# Minibinder variants against a Micromonospora DUF4926 domain-containing protein

Target, the DUF4926 domain-containing protein from Micromonospora: MALGLHDVVEIKEALPEENLPAGAVGTIVHVYHRHDSAYEVEFADENGRTVSSVALTADRLSEIPPRTS

Starting minibinder: SPYEEVVRKAESASKNALEVLELQLKKDPDVEDILEEHIEVAKPRIARFKKRIEELARDKGEPNPEEYIKKLDEVLENHIKLAKELAKKYQ

Predicted structure:
Amino acid sequence: MALGLHDVVEIKEALPEENLPAGAVGTIVHVYHRHDSAYEVEFADENGRTVSSVALTADRLSEIPPRTS
Amino acid sequence: SPYEEVVRKAESASKNALEVLELQLKKDPDVEDILEEHIEVAKPRIARFKKRIEELARDKGEPNPEEYIKKLDEVLENHIKLAKELAKKYQ
């Protein structure tokens, strides 16, 4: 299962220095080009305003369950 | 201060990105391309934090947003310096 640009993801574990709990939802805004090892993920509040942007390895991310429609 | 929180998050994101950079440098001999990519991603990351400062200033009237915009420029400059130093370790 490959993650890509603009995919919606959640973090598996909290990022306390970013004030982000486990399950916080973000969007991939960059795919680091080597070995699918890392992604830049933007986290936004309920109004769509950015609250953090963090580089994360793939093993720390889960794709939000895909919509079938 | 809400601005201080934004700067703290940017500093933490910078530290986290340097950890990812080192993981990639350990696995891949293409040091210059990896470094260049990380620098080019750091610029829009900081721009996103700057946008957050501007939104707080507009929405809440918090004083002195310019001081914290300057601090975010310093975060970016320091990130680039540290990324280059780390890359030299693996060249």

All structures and binding effects were predicted by computation, and none was measured.

## Variant 1: A13S/Q24H

A13S/Q24H, both in binder helix 1, was predicted to stabilize the complex relative to the start. S13 kept alanine's backbone hydrogen bond to target E18 and added hydrogen bonds to E18 and the target S53 backbone. H24 rested against target Y32 and R34, which glutamine had only grazed. Either mutation could explain the gain, and the pair became the working design.

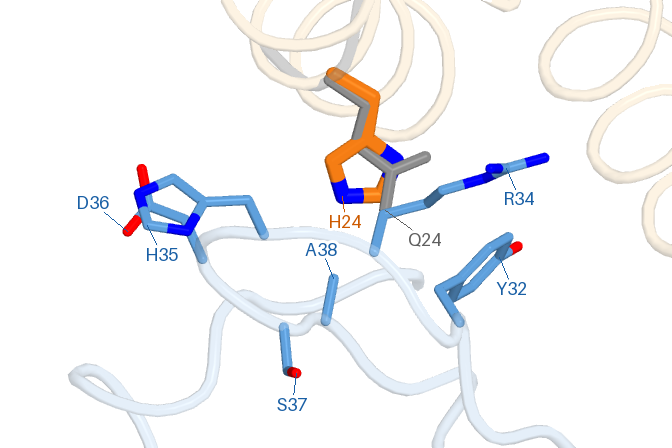
Q24H near target Y32, R34 and D36, with the old side chain gray, the new one orange and target residues blue. Dashes in these pictures mark polar contacts in a single prediction; the description keeps to bonds found in a majority of the models.

## Variant 2: I34V

I34V, in helix 2, left predicted stability about the same. Isoleucine had leaned on target R34, whereas the shorter valine made no lasting contact, suggesting that this packing contributed little. The working design kept I34.

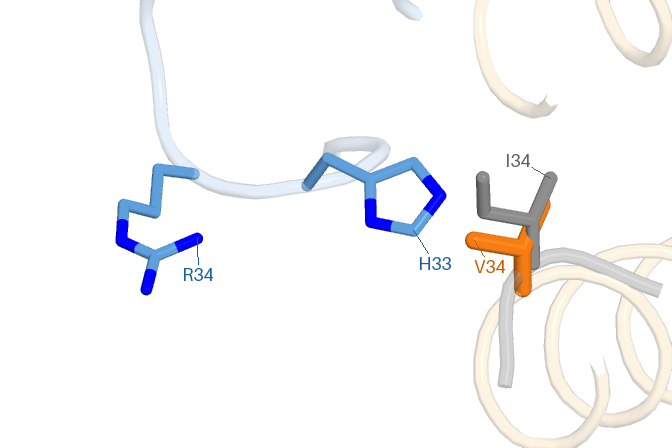
I34V beside target H33 and R34.

## Variant 3: S13F/D28I

S13F/D28I was predicted to destabilize the complex greatly and was dropped. F13 lay against target E40 and S53 but lost serine's hydrogen bonds. In the binder loop, I28 gave up the salt bridge to target R34. Other contacts shifted too, with binder R45 switching from target E40 to E42. The bulky ring may have crowded the interface, though its effect was not separated from the lost charge.

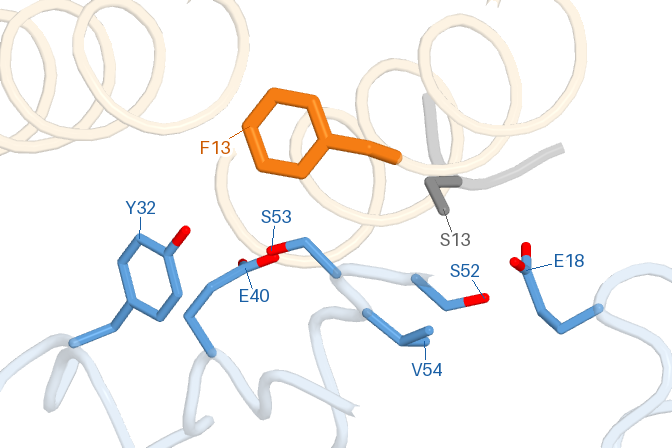
S13F among target E18, E40 and S53.

## Variant 4: S13F/F49S

A large destabilization was predicted for S13F/F49S. In the working design, S13 hydrogen-bonded to target E18 and S53, and F49 in helix 2 covered target S52. The variant could not be placed reliably on the target, so its contacts offered no explanation. Neither mutation was kept.

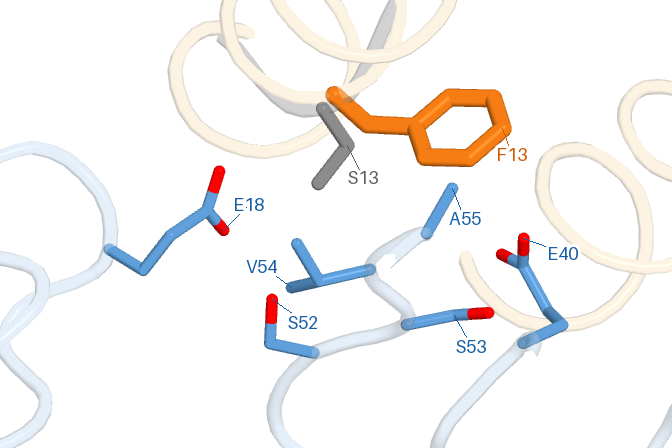
S13F near target E18 and S53, with the variant laid onto the earlier design's pose.

## Variant 5: E5D/D33E

With E5D/D33E, predicted stability was essentially unchanged. Shortening E5 in helix 1 removed its hydrogen bond to target N19. In helix 2, the longer E33 formed a salt bridge with target R34, which aspartate had scarcely reached. These effects may have cancelled or both been minor, and the working design stayed as it was.

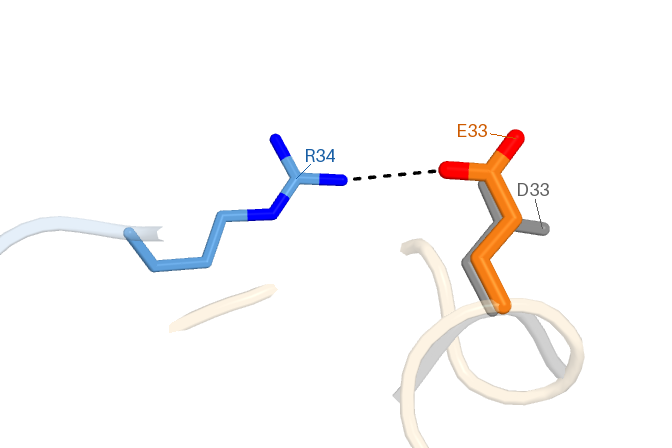
D33E beside target R34.

## Variant 6: K27S

K27S, at the end of helix 1, was predicted to stabilize the complex and was carried forward. Lysine had lain along target H35 and D36, forming a salt bridge with the latter. Serine hydrogen-bonded to D36 instead, and binder L23 came into contact with the same residue. The shorter side chain may have let the helix settle against this target loop.

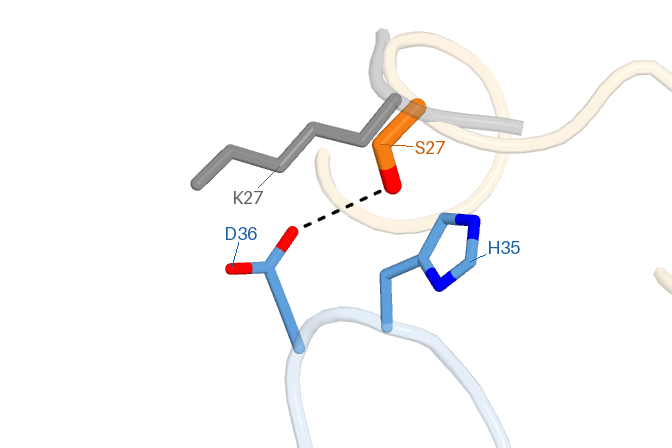
K27S next to target H35 and D36.

## Variant 7: I34E/R52L

The helix 2 pair I34E/R52L was predicted to destabilize the complex. E34 lost isoleucine's contact with target R34 and only brushed target H33. L52 exchanged arginine's salt bridge with target D45 for packing against target R49 and V51. Binder L23 and H24 also lost contacts with the target loop around D36. Either site could have been responsible, and the pair was set aside.

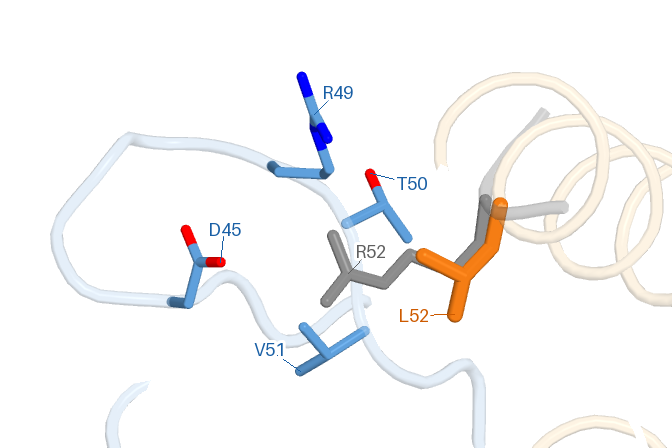
R52L among target D45, R49 and V51.

## Variant 8: V41Y

V41Y, in helix 2, was predicted to destabilize the complex severely. Valine had nestled among target H30, Y32 and E40. Tyrosine still met H30 and Y32 but not E40, and binder E37 no longer packed against target H30. The site seemed too tight for a large ring, and V41 stayed.

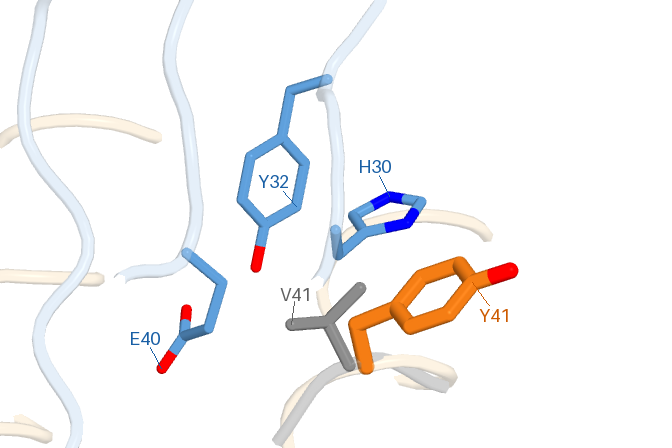
V41Y among target H30, Y32 and E40.

## Variant 9: K9R/H24I

For K9R/H24I, in helix 1, the prediction was a much less stable complex. K9 had contacted target E18 and N19 and hydrogen-bonded to the target V51 backbone, whereas arginine only skimmed them. I24 kept contact with target Y32 but lost R34 and D36, including the backbone hydrogen bond. Binder L23 and S27 also let go of target D36. Both ends of the helix appeared to loosen, and neither mutation was retained.

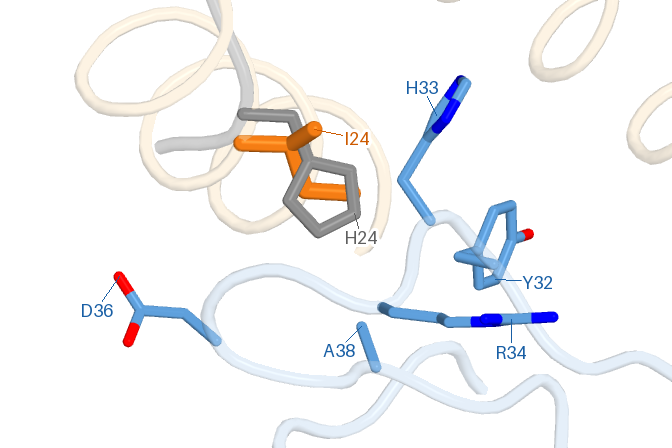
H24I near target Y32, R34 and D36.

## Variant 10: E5L/N16M

E5L/N16M, in helix 1, was predicted to stabilize the complex and entered the working design. L5 lost glutamate's hydrogen bond to target N19 and remained at the fringe of the interface. M16 traded hydrogen bonds with target R60 and the A55 backbone for packing against target L15 and V54. Covering those nonpolar side chains plausibly outweighed the lost bonds, although N16M was not tested alone.

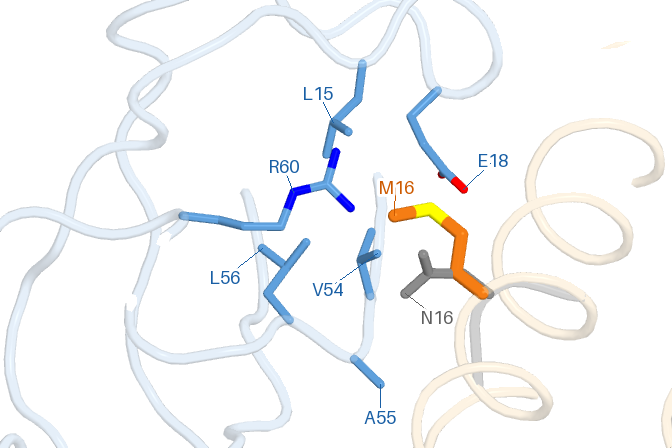
N16M among target L15, V54, A55 and R60.

## Variant 11: L5T

L5T made no appreciable difference to predicted stability. Threonine, like leucine, had only glancing contact with target N19, consistent with a peripheral position. The working design retained L5.

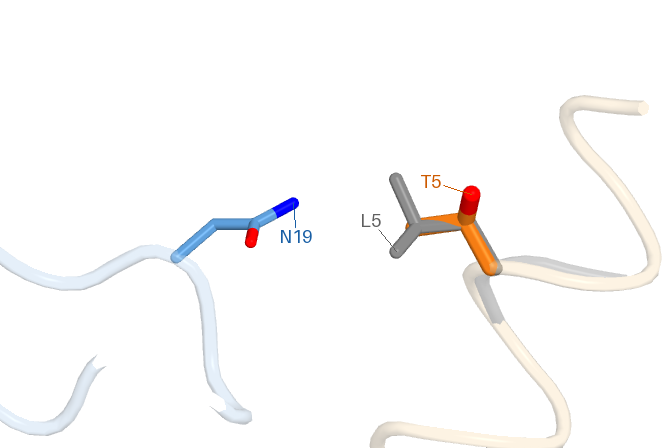
L5T beside target N19.

## Variant 12: H24I

On its own, H24I was predicted to destabilize the complex and was not kept. Isoleucine touched target R34 but lost histidine's contacts with target Y32 and D36, and its side chain could not hydrogen-bond to the D36 backbone. Binder L23 lost its packing against D36, and binder E37 its salt bridge to R34. Histidine may therefore have helped position this target loop for other binder residues.

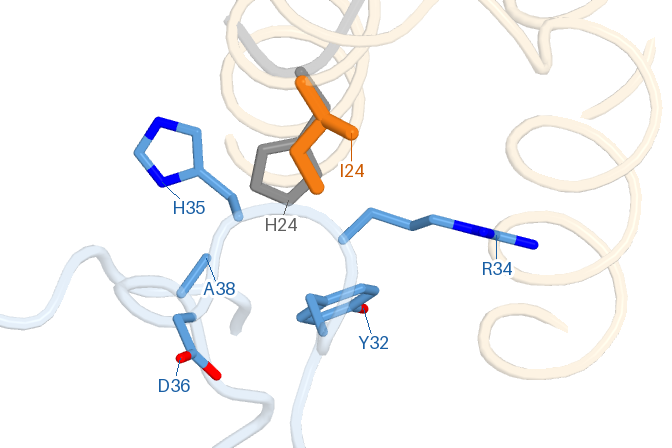
H24I alongside target Y32, R34, H35 and D36.

## Variant 13: S12V

S12V, in helix 1, was predicted to be roughly neutral. Serine had touched target E17 and hydrogen-bonded to target E18, while valine sat against both, perhaps making up for the missing bond. S12 remained.

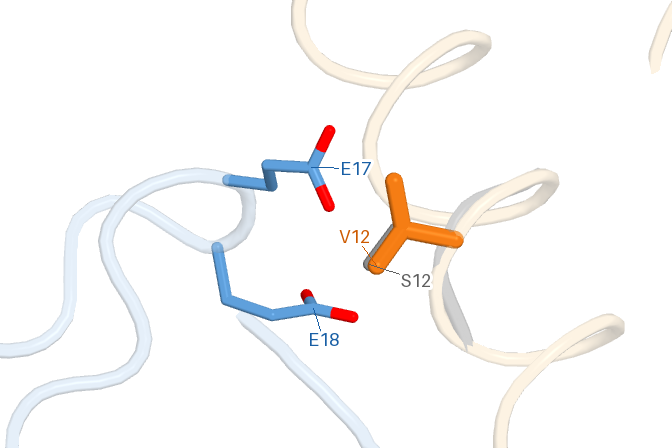
S12V beside target E17 and E18.

## Variant 14: D59E

Predicted stability held steady with D59E, in helix 2. Glutamate preserved the salt bridge to target R49 and added packing against it, suggesting that either acid could reach its partner. The mutation was not adopted.

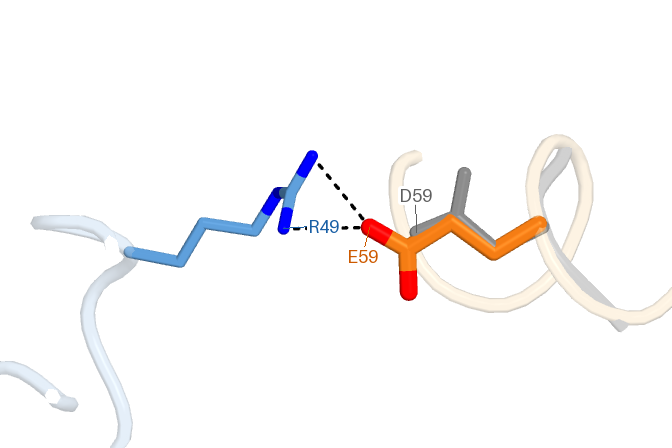
D59E next to target R49.

## Variant 15: K9R/S12N

K9R/S12N was predicted neither to stabilize nor to destabilize the complex, and was not carried forward. R9 lost contact with target N19 but here kept both E18 and the V51 backbone hydrogen bond. N12 lay against target E17 and E18 and, like serine, hydrogen-bonded to E18. Arginine thus seemed acceptable at position 9 in this setting, with H24 intact.

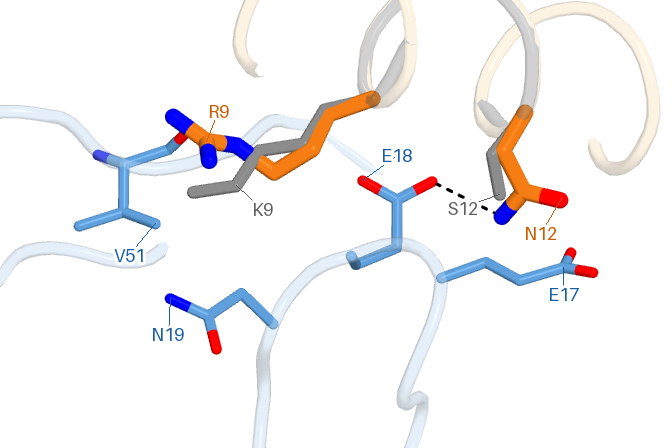
K9R/S12N near target E17, E18, N19 and V51.

## Variant 16: S12Y

S12Y left the modelled complex about as stable as before. Tyrosine rested on target E17 and E18 without serine's hydrogen bond, while binder S13 and F49 gained contacts with target V54 and S53, respectively. Position 12 apparently had room for a ring but gained nothing from it, so serine stayed.

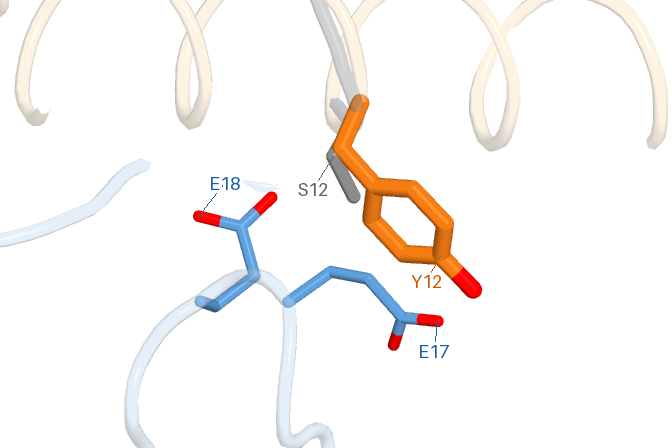
S12Y beside target E17 and E18.

## Variant 17: H24F

H24F was predicted to destabilize the complex and was discarded. Phenylalanine contacted target Y32, R34 and A38 but lost the packing and backbone hydrogen bond at target D36. As with isoleucine, binder L23 parted from D36 and binder E37 lost its salt bridge to R34. An aromatic ring alone seemed insufficient without histidine's polar nitrogens.

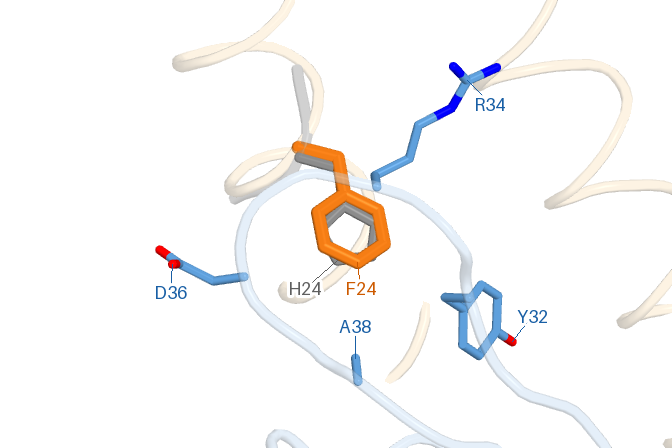
H24F among target Y32, R34, D36 and A38.

## The final design: E5L/A13S/N16M/Q24H/K27S

Variant 10 was the best overall, predicted to form a far more stable complex than the starting design, with a confidently modelled interface.

Final sequence: SPYELVVRKAESSSKMALEVLELHLKSDPDVEDILEEHIEVAKPRIARFKKRIEELARDKGEPNPEEYIKKLDEVLENHIKLAKELAKKYQ

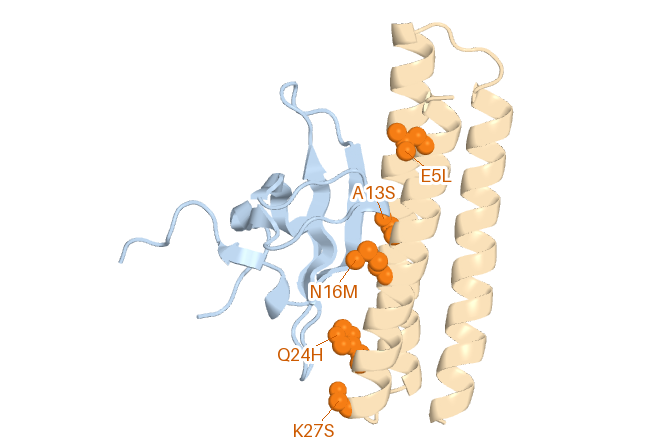
The final complex, with the target pale blue, the binder pale orange and side chains that differ from the start as orange spheres.

## What the predictions favored

On binder helix 1, the predictions favored a small hydrogen-bonding residue at position 13, facing target E18 and S53, and histidine at 24, combining packing on target Y32 and R34 with a hydrogen bond to the D36 backbone. Serine was preferred to lysine at 27. Methionine at 16, against target L15 and V54, belonged to a favorable pair, and lysine or arginine at 9 could reach the target V51 backbone.

On helix 2, compact V41 suited the site between target H30, Y32 and E40. The final interface also paired binder D28 and E37 with target R34, binder R45 and R48 with target E40 and E42, and binder D59 with target R49, while binder F49 covered target S52. The individual worth of these contacts was not established.

Binder positions 5 and 12 tolerated varied side chains. The changes to avoid were tyrosine at 41, nonpolar replacements for H24 and, on the evidence of paired mutations only, phenylalanine at 13 and the I34E/R52L combination.